Student: The target is a putative pre-16S rRNA nuclease from a Flavobacteriales bacterium: MPGKLLAIDFGTKRTGFAITDDLQIIATALTTVPTHKVFEYIEELLLKEKISSFIVGFPKDLKGRNTNSTAHVSSFIKKLQKQYNNIPIFKIDERFTSKIAKQTILSSGVKKNIRKKKELVDKISATIILQSYLDLRH

The starting antibody Fv, numbered sequentially along each chain, is: VH: EVQLQQSGTVLARPGASVKMSCEASGYDLARSRMHWLKKRPGQGLEWIGTIIPFNDFISYNQRFKGKAKLTAVTSTSTAYMELSSLTNEDSAVYYCTRRGREGPFSWALGYWGQGTTLTVSS VL: DIQMTQTTSSLSASLGDRVTISCRASQDIIGRLTWYQQKPDGTVKLLIYYSSKLQSGVPSRFSGSGSGTDYSLTISNLEQEDVANYFCQQSDISPLTFGGGTKLEIK

Backbone model:
């Protein structure tokens, strides 16, 4: 049984998650957590779900070069690998995913709580990362 | 109540293999992370590895890859650790442990087995 | 691997005293520090998790503090039953690593 894919949109303050079904067909937004709790959340999820791979958004600038955000994500990936060394990690170039997520939220309404808007952007970004991975596999 | 009951003292010769057990009660072994630790006299504890039976997740300290093998049989609620190619360096007390009831981390070790003493001598 | 250091290997104090046991990590472990008590009979009890949270059933005379790389266990109003070895553990990243311990004795 292949298990589910877990997409991670790692940020320095907040981290967004999305997950697939067991057949790895449908990408669904899961949650957003404060980044200092990211490993606690992953651990509790692993007790509930069979995760076959992590999918991590990997930021670059618009010219495909590494940025300061790349260094933070690279450090996160190294720790994720050490903590869960039996679960493969795949990277997805996310140069435009946050802009798409922001546009989606803006089209939905303007009188929403600002904090909830930021959390929603992170969840949509993780979903877009996961959908991008699924599209590349075909 | 959560209890971890470990198998008894083992005397072994160099080059042999040993399989020790940790019988869990008071919780579902399949859906909890278990850790194995090594304690030699005059040294601090060493983490050997961990297992989550439900997820088939097994991870080892690099120092114990190829030395230790972790398994579990959920129908009997028993975890096992096999040590192979024994040397005098493997003489130690070995513990199985589990997270406590409180706290969010499977890595804060609230429940401990009583320990299994392994002595390797020629 | 993250090295955990307890520079004091043994400590002697009187009943009623307040003692502090230190633990240093070789890198920031973001408060993922656990304190254990090992009695002379070998039994191990978790005292403090996440640097300062008291485990259920542990007397309030035990407390933990610290952040980053530097952490402390404080025992107030020492009692005879506190004779034990105290060691720290980081739980931030595998492999889990442990301090060498501090043996506490009552004069």
């Amino acid at each position: 049984m292949p298990g589910k894919l877990l997409a991670i949109d790692f940020g320095t303050k907040r981290t967004g998650f999305a997950i697939t079904d067991d057949l790895q067909i449908i990408a669904t937004a899961l949650t957003t957590v404060p980044t200092h709790k990211v490993f606690e959340y992953i651990e509790e999820l692993l007790l509930k779900e069979k995760i076959s791979s992590f999918i991590v958004g990997f930021p670059k600038d618009l010219k495909g070069r590494n940025t300061n955000s790349t260094a933070h994500v690279s450090s996160f990936i190294k720790k994720l690998q050490k903590q869960y060394n039996n679960i493969p990690i795949f990277k997805i170039d996310e140069r435009f995913t946050s802009k798409i997520a922001k546009q989606t939220i803006l089209s939905s309404g303007v009188k929403k709580n600002i904090r909830k808007k930021k959390e929603l952007v992170d969840k949509i970004s993780a979903t877009i990362i996961l959908q991008s991975y699924l599209d590349l596999r075909h | 109540e959560v209890q971890l009951q470990q198998s008894g003292t083992v005397l072994a010769r160099p080059g042999a293999s040993v399989k020790m057990s940790c019988e869990a009660s008071g919780y579902d072994l399949a859906r909890s992370r278990m850790h194995w630790l090594k304690k030699r006299p005059g040294q601090g504890l060493e983490w050997i590895g961990t297992i989550i039976p439900f997820n088939d997740f097994i991870s080892y300290n690099q120092r114990f890859k190829g030395k230790a093998k972790l398994t579990a049989v959920t129908s009997t609620s028993t975890a096992y650790m096999e040590l192979s190619s024994l040397t005098n360096e493997d003489s130690a007390v070995y513990y199985c442990t589990r997270r406590g009831r409180e706290g969010p981390f499977s890595w804060a070790l609230g429940y401990w087995g009583q320990g299994t003493t392994l002595t390797v001598s020629s | 691997d993250i090295q955990m250091t307890q520079t004091t290997s043994s400590l002697s104090a009187s009943l009623g005293d307040r003692v502090t046991i230190s633990c240093r990590a070789s890198q920031d472990i973001i408060g993922r520090l656990t304190w254990y008590q090992q009695k002379p009979d070998g039994t191990v009890k978790l005292l403090i998790y996440y640097s300062s949270k008291l485990q259920s059933g542990v007397p309030s005379r035990f407390s933990g503090s610290g952040s980053g790389t530097d952490y402390s266990l404080t025992i107030s109003n020492l009692e005879q039953e506190d004779v034990a070895n105290y060691f720290c553990q980081q739980s931030d990243i595998s492999p889990l690593t442990f301090g060498g311990g501090t043996k506490l004795e009552i004069k």

Tutor: Every structure and effect described here comes from a computed prediction of the interface, not a measurement.

Student: What happens with heavy-chain Ser59 to Pro and light-chain Asp92 to Val?

Tutor: The modelled interface deteriorates. Neither the start nor this variant is placed reliably on the target, so contacts cannot explain why.

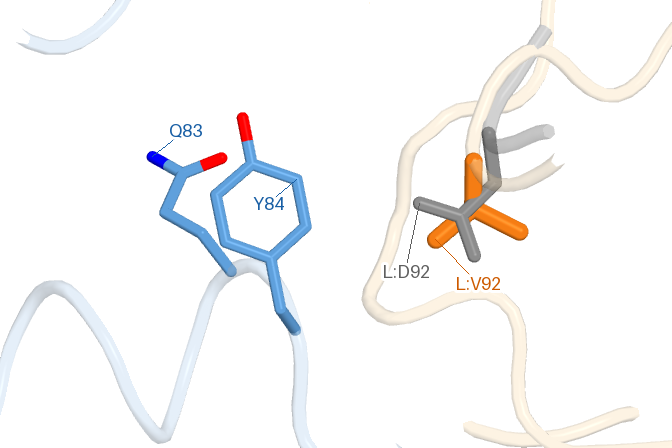
Light-chain Asp92 to Val near target Gln83 and Tyr84, with the old binder overlaid on the new pose (old side chain gray, new orange, target blue). Dashes in these pictures mark polar contacts in a single prediction; the text follows the consensus of the predictions, so the two can differ.

Student: And heavy-chain Arg33 to Ser with Pro104 to Asn?

Tutor: Again it deteriorates. A positive charge and a rigid proline go, but the docking remains too uncertain to interpret.

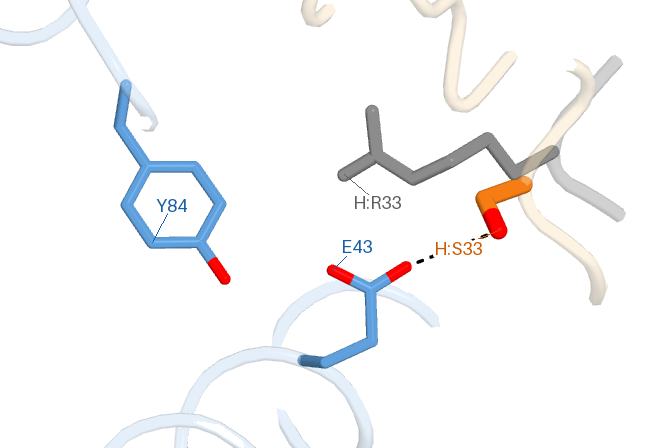
Heavy-chain Arg33 to Ser, with target Glu43 and Tyr84.

Student: What about light-chain Arg32 to Lys and Ile93 to Leu?

Tutor: Conservative as these substitutions are, the modelled interface deteriorates, still without a dependable pose. The start remains the current lead.

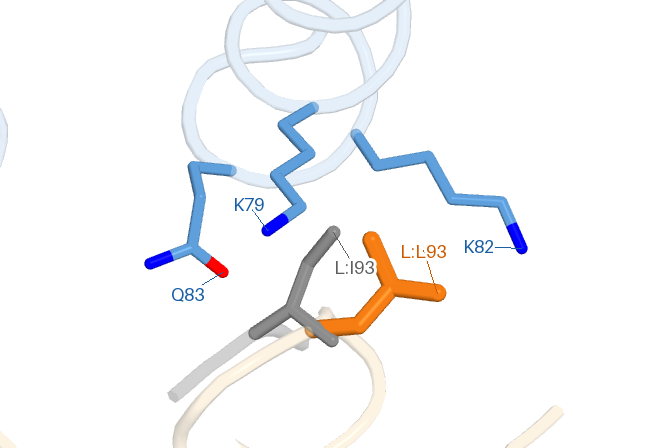
Light-chain Ile93 to Leu, with target Lys79, Lys82 and Gln83.

Student: Heavy-chain Trp107 to Gln?

Tutor: The modelled interface improves, and this becomes the current lead. A credible pose emerges, though Gln107, in CDR-H3, makes no consistent target contact. Perhaps the bulky indole was obstructing the loop's fit.

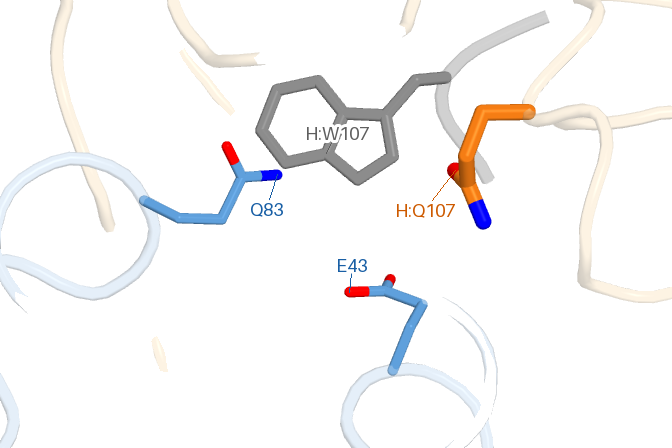
Heavy-chain Trp107 to Gln, with target Glu43 and Gln83.

Student: How do heavy-chain Phe54 to Tyr and Phe105 to Tyr fare?

Tutor: The modelled interface deteriorates. In the current lead, Phe54 rests against target Leu47, Lys48 and Glu49, and Phe105 against target Glu40. With the tyrosines the pose becomes uncertain. An added hydroxyl may be hard to accommodate at either site.

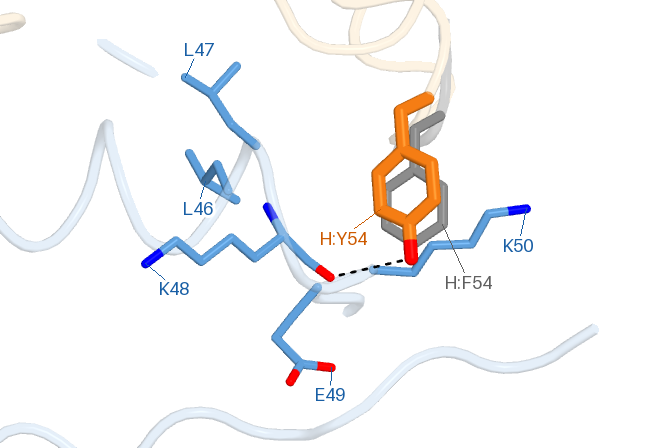
Heavy-chain Phe54 to Tyr, with target Leu46 through Lys50.

Student: And heavy-chain Phe57 to Tyr with light-chain Ser94 to Phe?

Tutor: This pair improves the modelled interface and is carried forward. Tyr57, in CDR-H2, keeps the packing against target Tyr84, Asn86 and Ile87 and adds hydrogen bonds to target Asn85, including its backbone. Phe94, in CDR-L3, retains a backbone hydrogen bond to target Gln83 and trades serine's side-chain bond for packing. Elsewhere, heavy-chain Gln107 gains a hydrogen bond to target Glu43, while heavy-chain Ile52 leaves target Leu47. Either substitution could supply the gain.

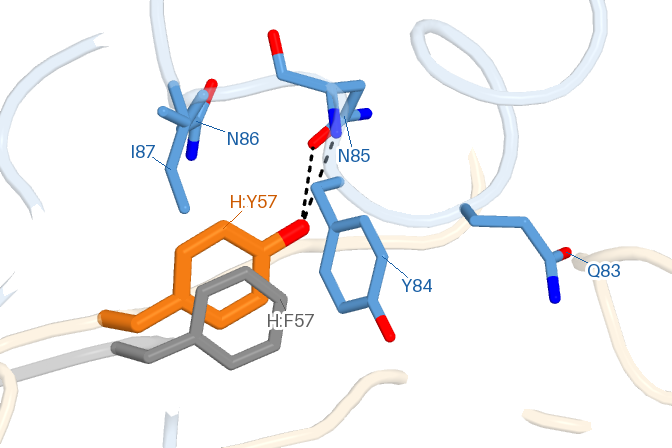
Heavy-chain Phe57 to Tyr, with target Gln83 through Ile87.

Student: What about heavy-chain Arg31 to Thr, Ser32 to Phe, Pro104 to Val and Phe105 to Trp?

Tutor: The modelled interface deteriorates sharply, and no reliable pose survives. Arg31 and Ser32 only graze the target around Leu47, whereas Pro104 lies against target Glu44 and Phe105 against target Glu40 and Glu43. Larger rings might crowd this helix, but the four effects cannot be separated.

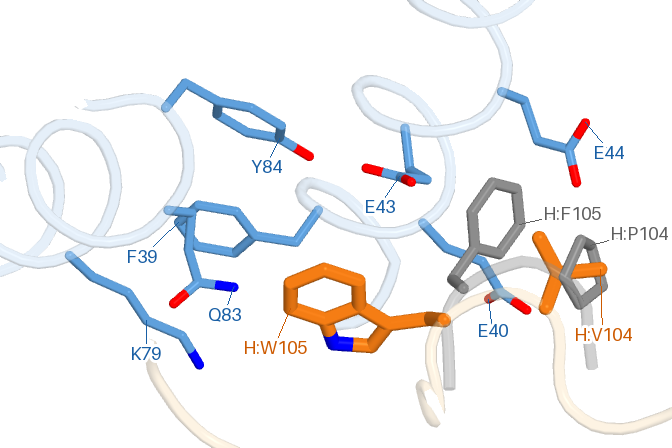
Heavy-chain Phe105 to Trp and Pro104 to Val, with target residues including Glu40, Glu43 and Glu44.

Student: Heavy-chain Phe105 to Leu with light-chain Ile93 to Phe?

Tutor: A large deterioration follows, and the placement becomes doubtful. Leucine lacks the flat ring that covers target Glu40 and Glu43, while phenylalanine adds bulk where Ile93 meets target Lys82. Either may spoil the fit.

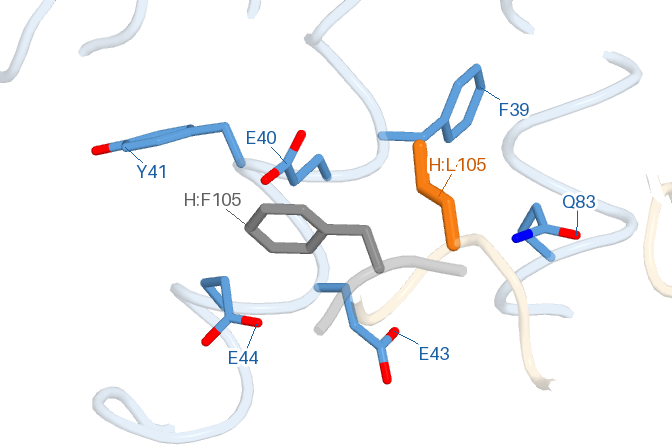
Heavy-chain Phe105 to Leu, with target residues including Glu40, Glu43 and Glu44.

Student: And light-chain Ile93 to Met alone?

Tutor: The modelled interface deteriorates. Both residues lie against target Lys82, so the contacts offer no explanation. Possibly branched isoleucine steadies the loop better than flexible methionine.

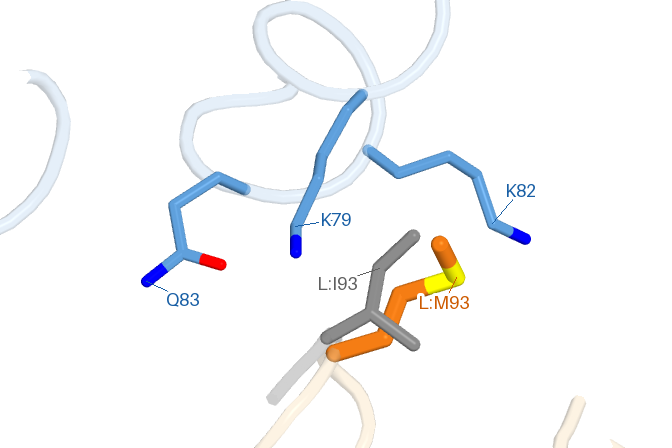
Light-chain Ile93 to Met, with target Lys79, Lys82 and Gln83.

Student: What comes of heavy-chain Pro104 to Glu and Gly110 to Asp?

Tutor: The modelled interface improves, making this the current lead. Glu104 gives up proline's packing on target Glu44 and sits near the like charge of target Glu40, and position 110 has no lasting contact before or after. The benefit may be indirect, through a reshaped CDR-H3: heavy-chain Arg99 gains packing and a salt bridge with target Glu43, and heavy-chain Arg101 a salt bridge with target Glu44, although heavy-chain Gln107 loses its hydrogen bond.

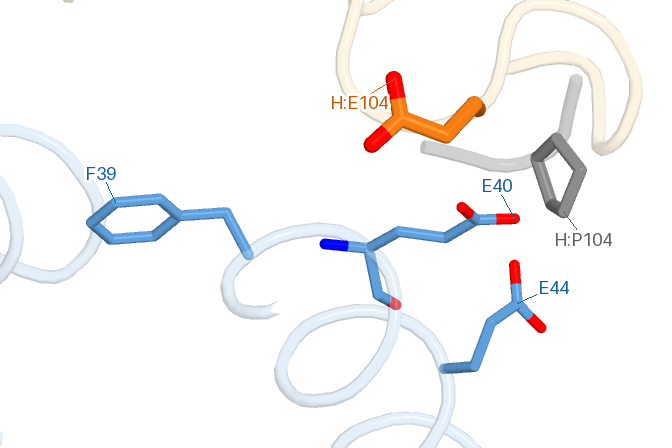
Heavy-chain Pro104 to Glu, with target Phe39, Glu40 and Glu44.

Student: How about heavy-chain Arg31 to His, Tyr57 to Val, Arg99 to Thr and Arg101 to Asp?

Tutor: The modelled interface improves, and all four are kept. His31 preserves arginine's hydrogen bond to the backbone of target Leu47. Thr99 and Asp101 give up the salt bridges to target Glu43 and Glu44 and make no stable contact. Val57 touches only target Ile87, and both Tyr57's and heavy-chain Ser59's side-chain bonds to target Asn85 go.

In exchange, heavy-chain Ile52 packs against target Leu46, heavy-chain Phe54 against target Leu47, and the backbone of heavy-chain Asp56 bonds to target Asn86. Better seating of CDR-H2 may outweigh the losses, though no single substitution can be credited.

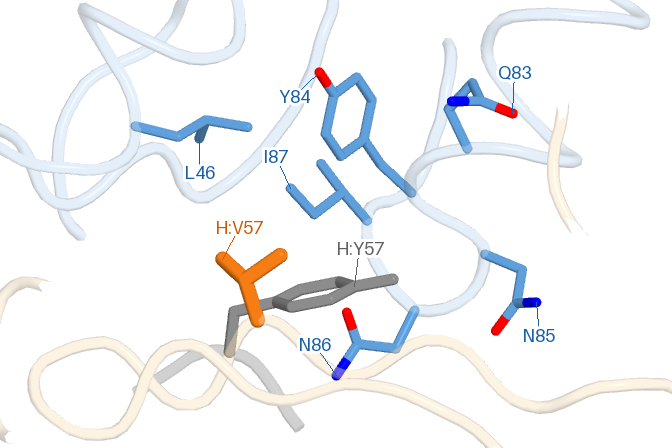
Heavy-chain Tyr57 to Val, with target Leu46 and Gln83 through Ile87.

Student: Heavy-chain Phe105 to Ser with light-chain Arg32 to Phe?

Tutor: The modelled interface deteriorates. In the current lead, Phe105 spans target Glu40, Glu43, Glu44 and Leu47. Arg32, though near the like-charged target Lys79, forms a salt bridge with target Glu40 and bonds to the backbone of target His36. Neither replacement holds a contact, probably because serine is too small and phenylalanine lacks the charge. Heavy-chain packing on target Leu46 and Leu47 goes too, as does light-chain Tyr50's bond to target Glu40.

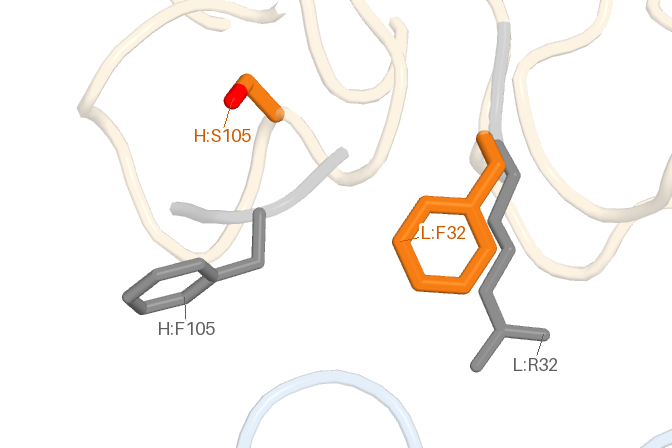
Heavy-chain Phe105 to Ser and light-chain Arg32 to Phe, with the old binder overlaid on the new pose and no target residue close enough to draw.

Student: And heavy-chain Gly100 to Lys with light-chain Ile30 to Gly?

Tutor: The modelled interface is essentially unchanged, so the current lead stays. Neither position engages the target consistently before or after, which may explain the tolerance.

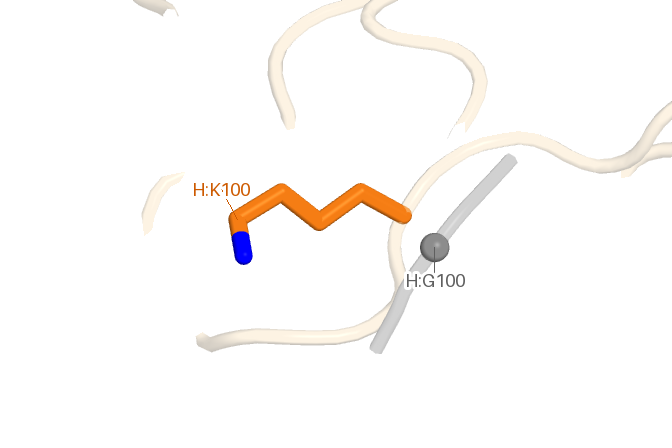
Heavy-chain Gly100 to Lys, with no target residue close enough to draw.

Student: What about heavy-chain Asp56 to Leu and Ile58 to Val?

Tutor: Here the modelled interface deteriorates greatly. Both original residues bond through their backbones to target Asn86. Val58 keeps its bond and adds packing, but Leu56 merely brushes that residue. Heavy-chain His31 loses its bond to target Leu47, and heavy-chain Phe105 leaves target Glu44 and Leu47 for Phe39. A change in CDR-H2's shape may shift the whole binder.

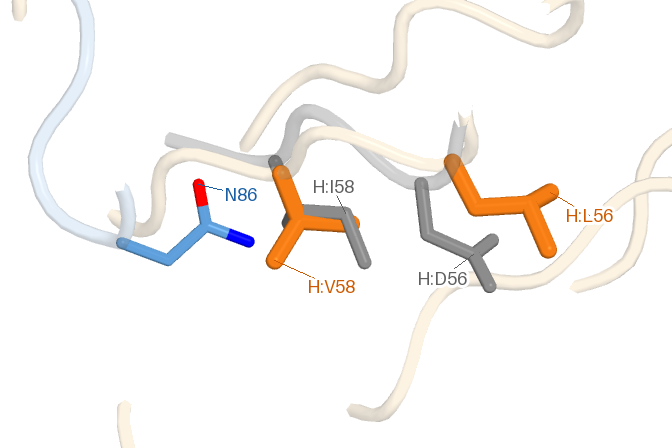
Heavy-chain Ile58 to Val and Asp56 to Leu, with target Asn86.

Student: Heavy-chain Asn55 to Ser?

Tutor: The modelled interface deteriorates severely. Asn55 hydrogen-bonds to the backbones of target Leu46 and Glu49, at the end of a helix, and rests against target Lys50. With serine there is no trustworthy pose, probably because it is too short to replace the amide's bonds.

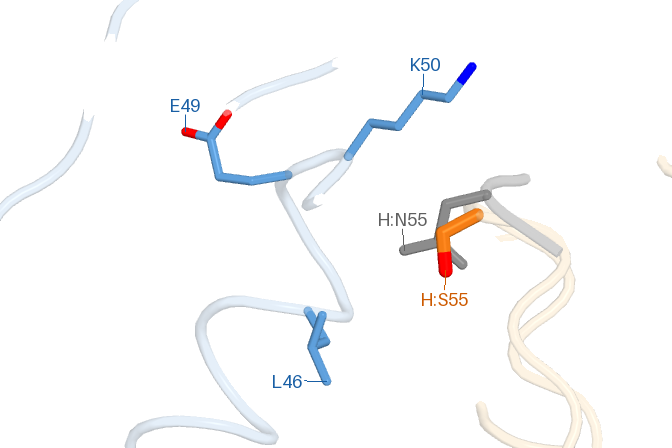
Heavy-chain Asn55 to Ser, overlaid on the earlier pose, with target Leu46, Glu49 and Lys50.

Student: Which design is best overall?

Tutor: The one with heavy-chain His31, Val57, Thr99, Asp101, Glu104, Gln107 and Asp110, plus light-chain Phe94. Its modelled interface is confident and greatly improved over the start: VH: EVQLQQSGTVLARPGASVKMSCEASGYDLAHSRMHWLKKRPGQGLEWIGTIIPFNDVISYNQRFKGKAKLTAVTSTSTAYMELSSLTNEDSAVYYCTRTGDEGEFSQALDYWGQGTTLTVSS VL: DIQMTQTTSSLSASLGDRVTISCRASQDIIGRLTWYQQKPDGTVKLLIYYSSKLQSGVPSRFSGSGSGTDYSLTISNLEQEDVANYFCQQSDIFPLTFGGGTKLEIK

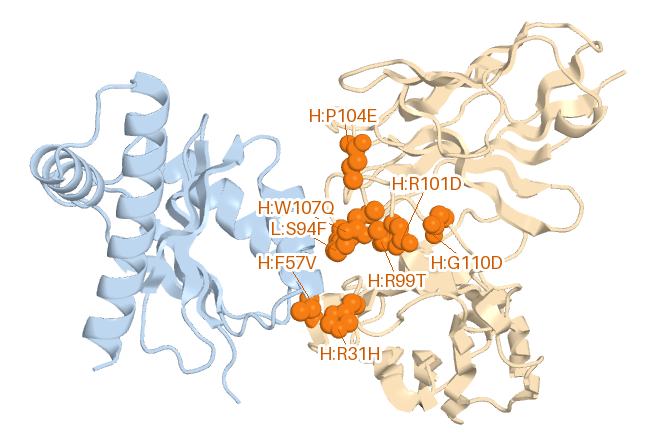
The final complex, target pale blue and binder pale orange, with side chains changed from the start as orange spheres.

Student: What does this target want from a binder?

Tutor: The predictions favor a CDR-H2 that grips two neighboring stretches. For target Leu46 through Lys50, that means hydrophobic heavy-chain Ile52 and Phe54 and, most clearly, the amide of Asn55. For target Asn85 through Ile87, it means backbone bonds from heavy-chain Asp56, Ile58 and Tyr60, with a small hydrophobic residue sufficing at 57.

The acidic helix carrying target Glu40 and Glu43 takes heavy-chain Phe105's ring, salt bridges from heavy-chain Arg33 and light-chain Arg32, and hydrogen bonds from heavy-chain Gln107 and light-chain Tyr50. Target Lys79, Lys82 and Gln83 pair with acidic Asp92, branched Ile93 and aromatic Phe94 on the light chain.

The predictions argue against tryptophan at heavy-chain 107, serine at heavy-chain 55 and methionine at light-chain 93. Every variant replacing heavy-chain Phe105 also deteriorates, though always alongside other substitutions. Extra salt bridges from heavy-chain 99 and 101 appear dispensable when CDR-H2 sits well.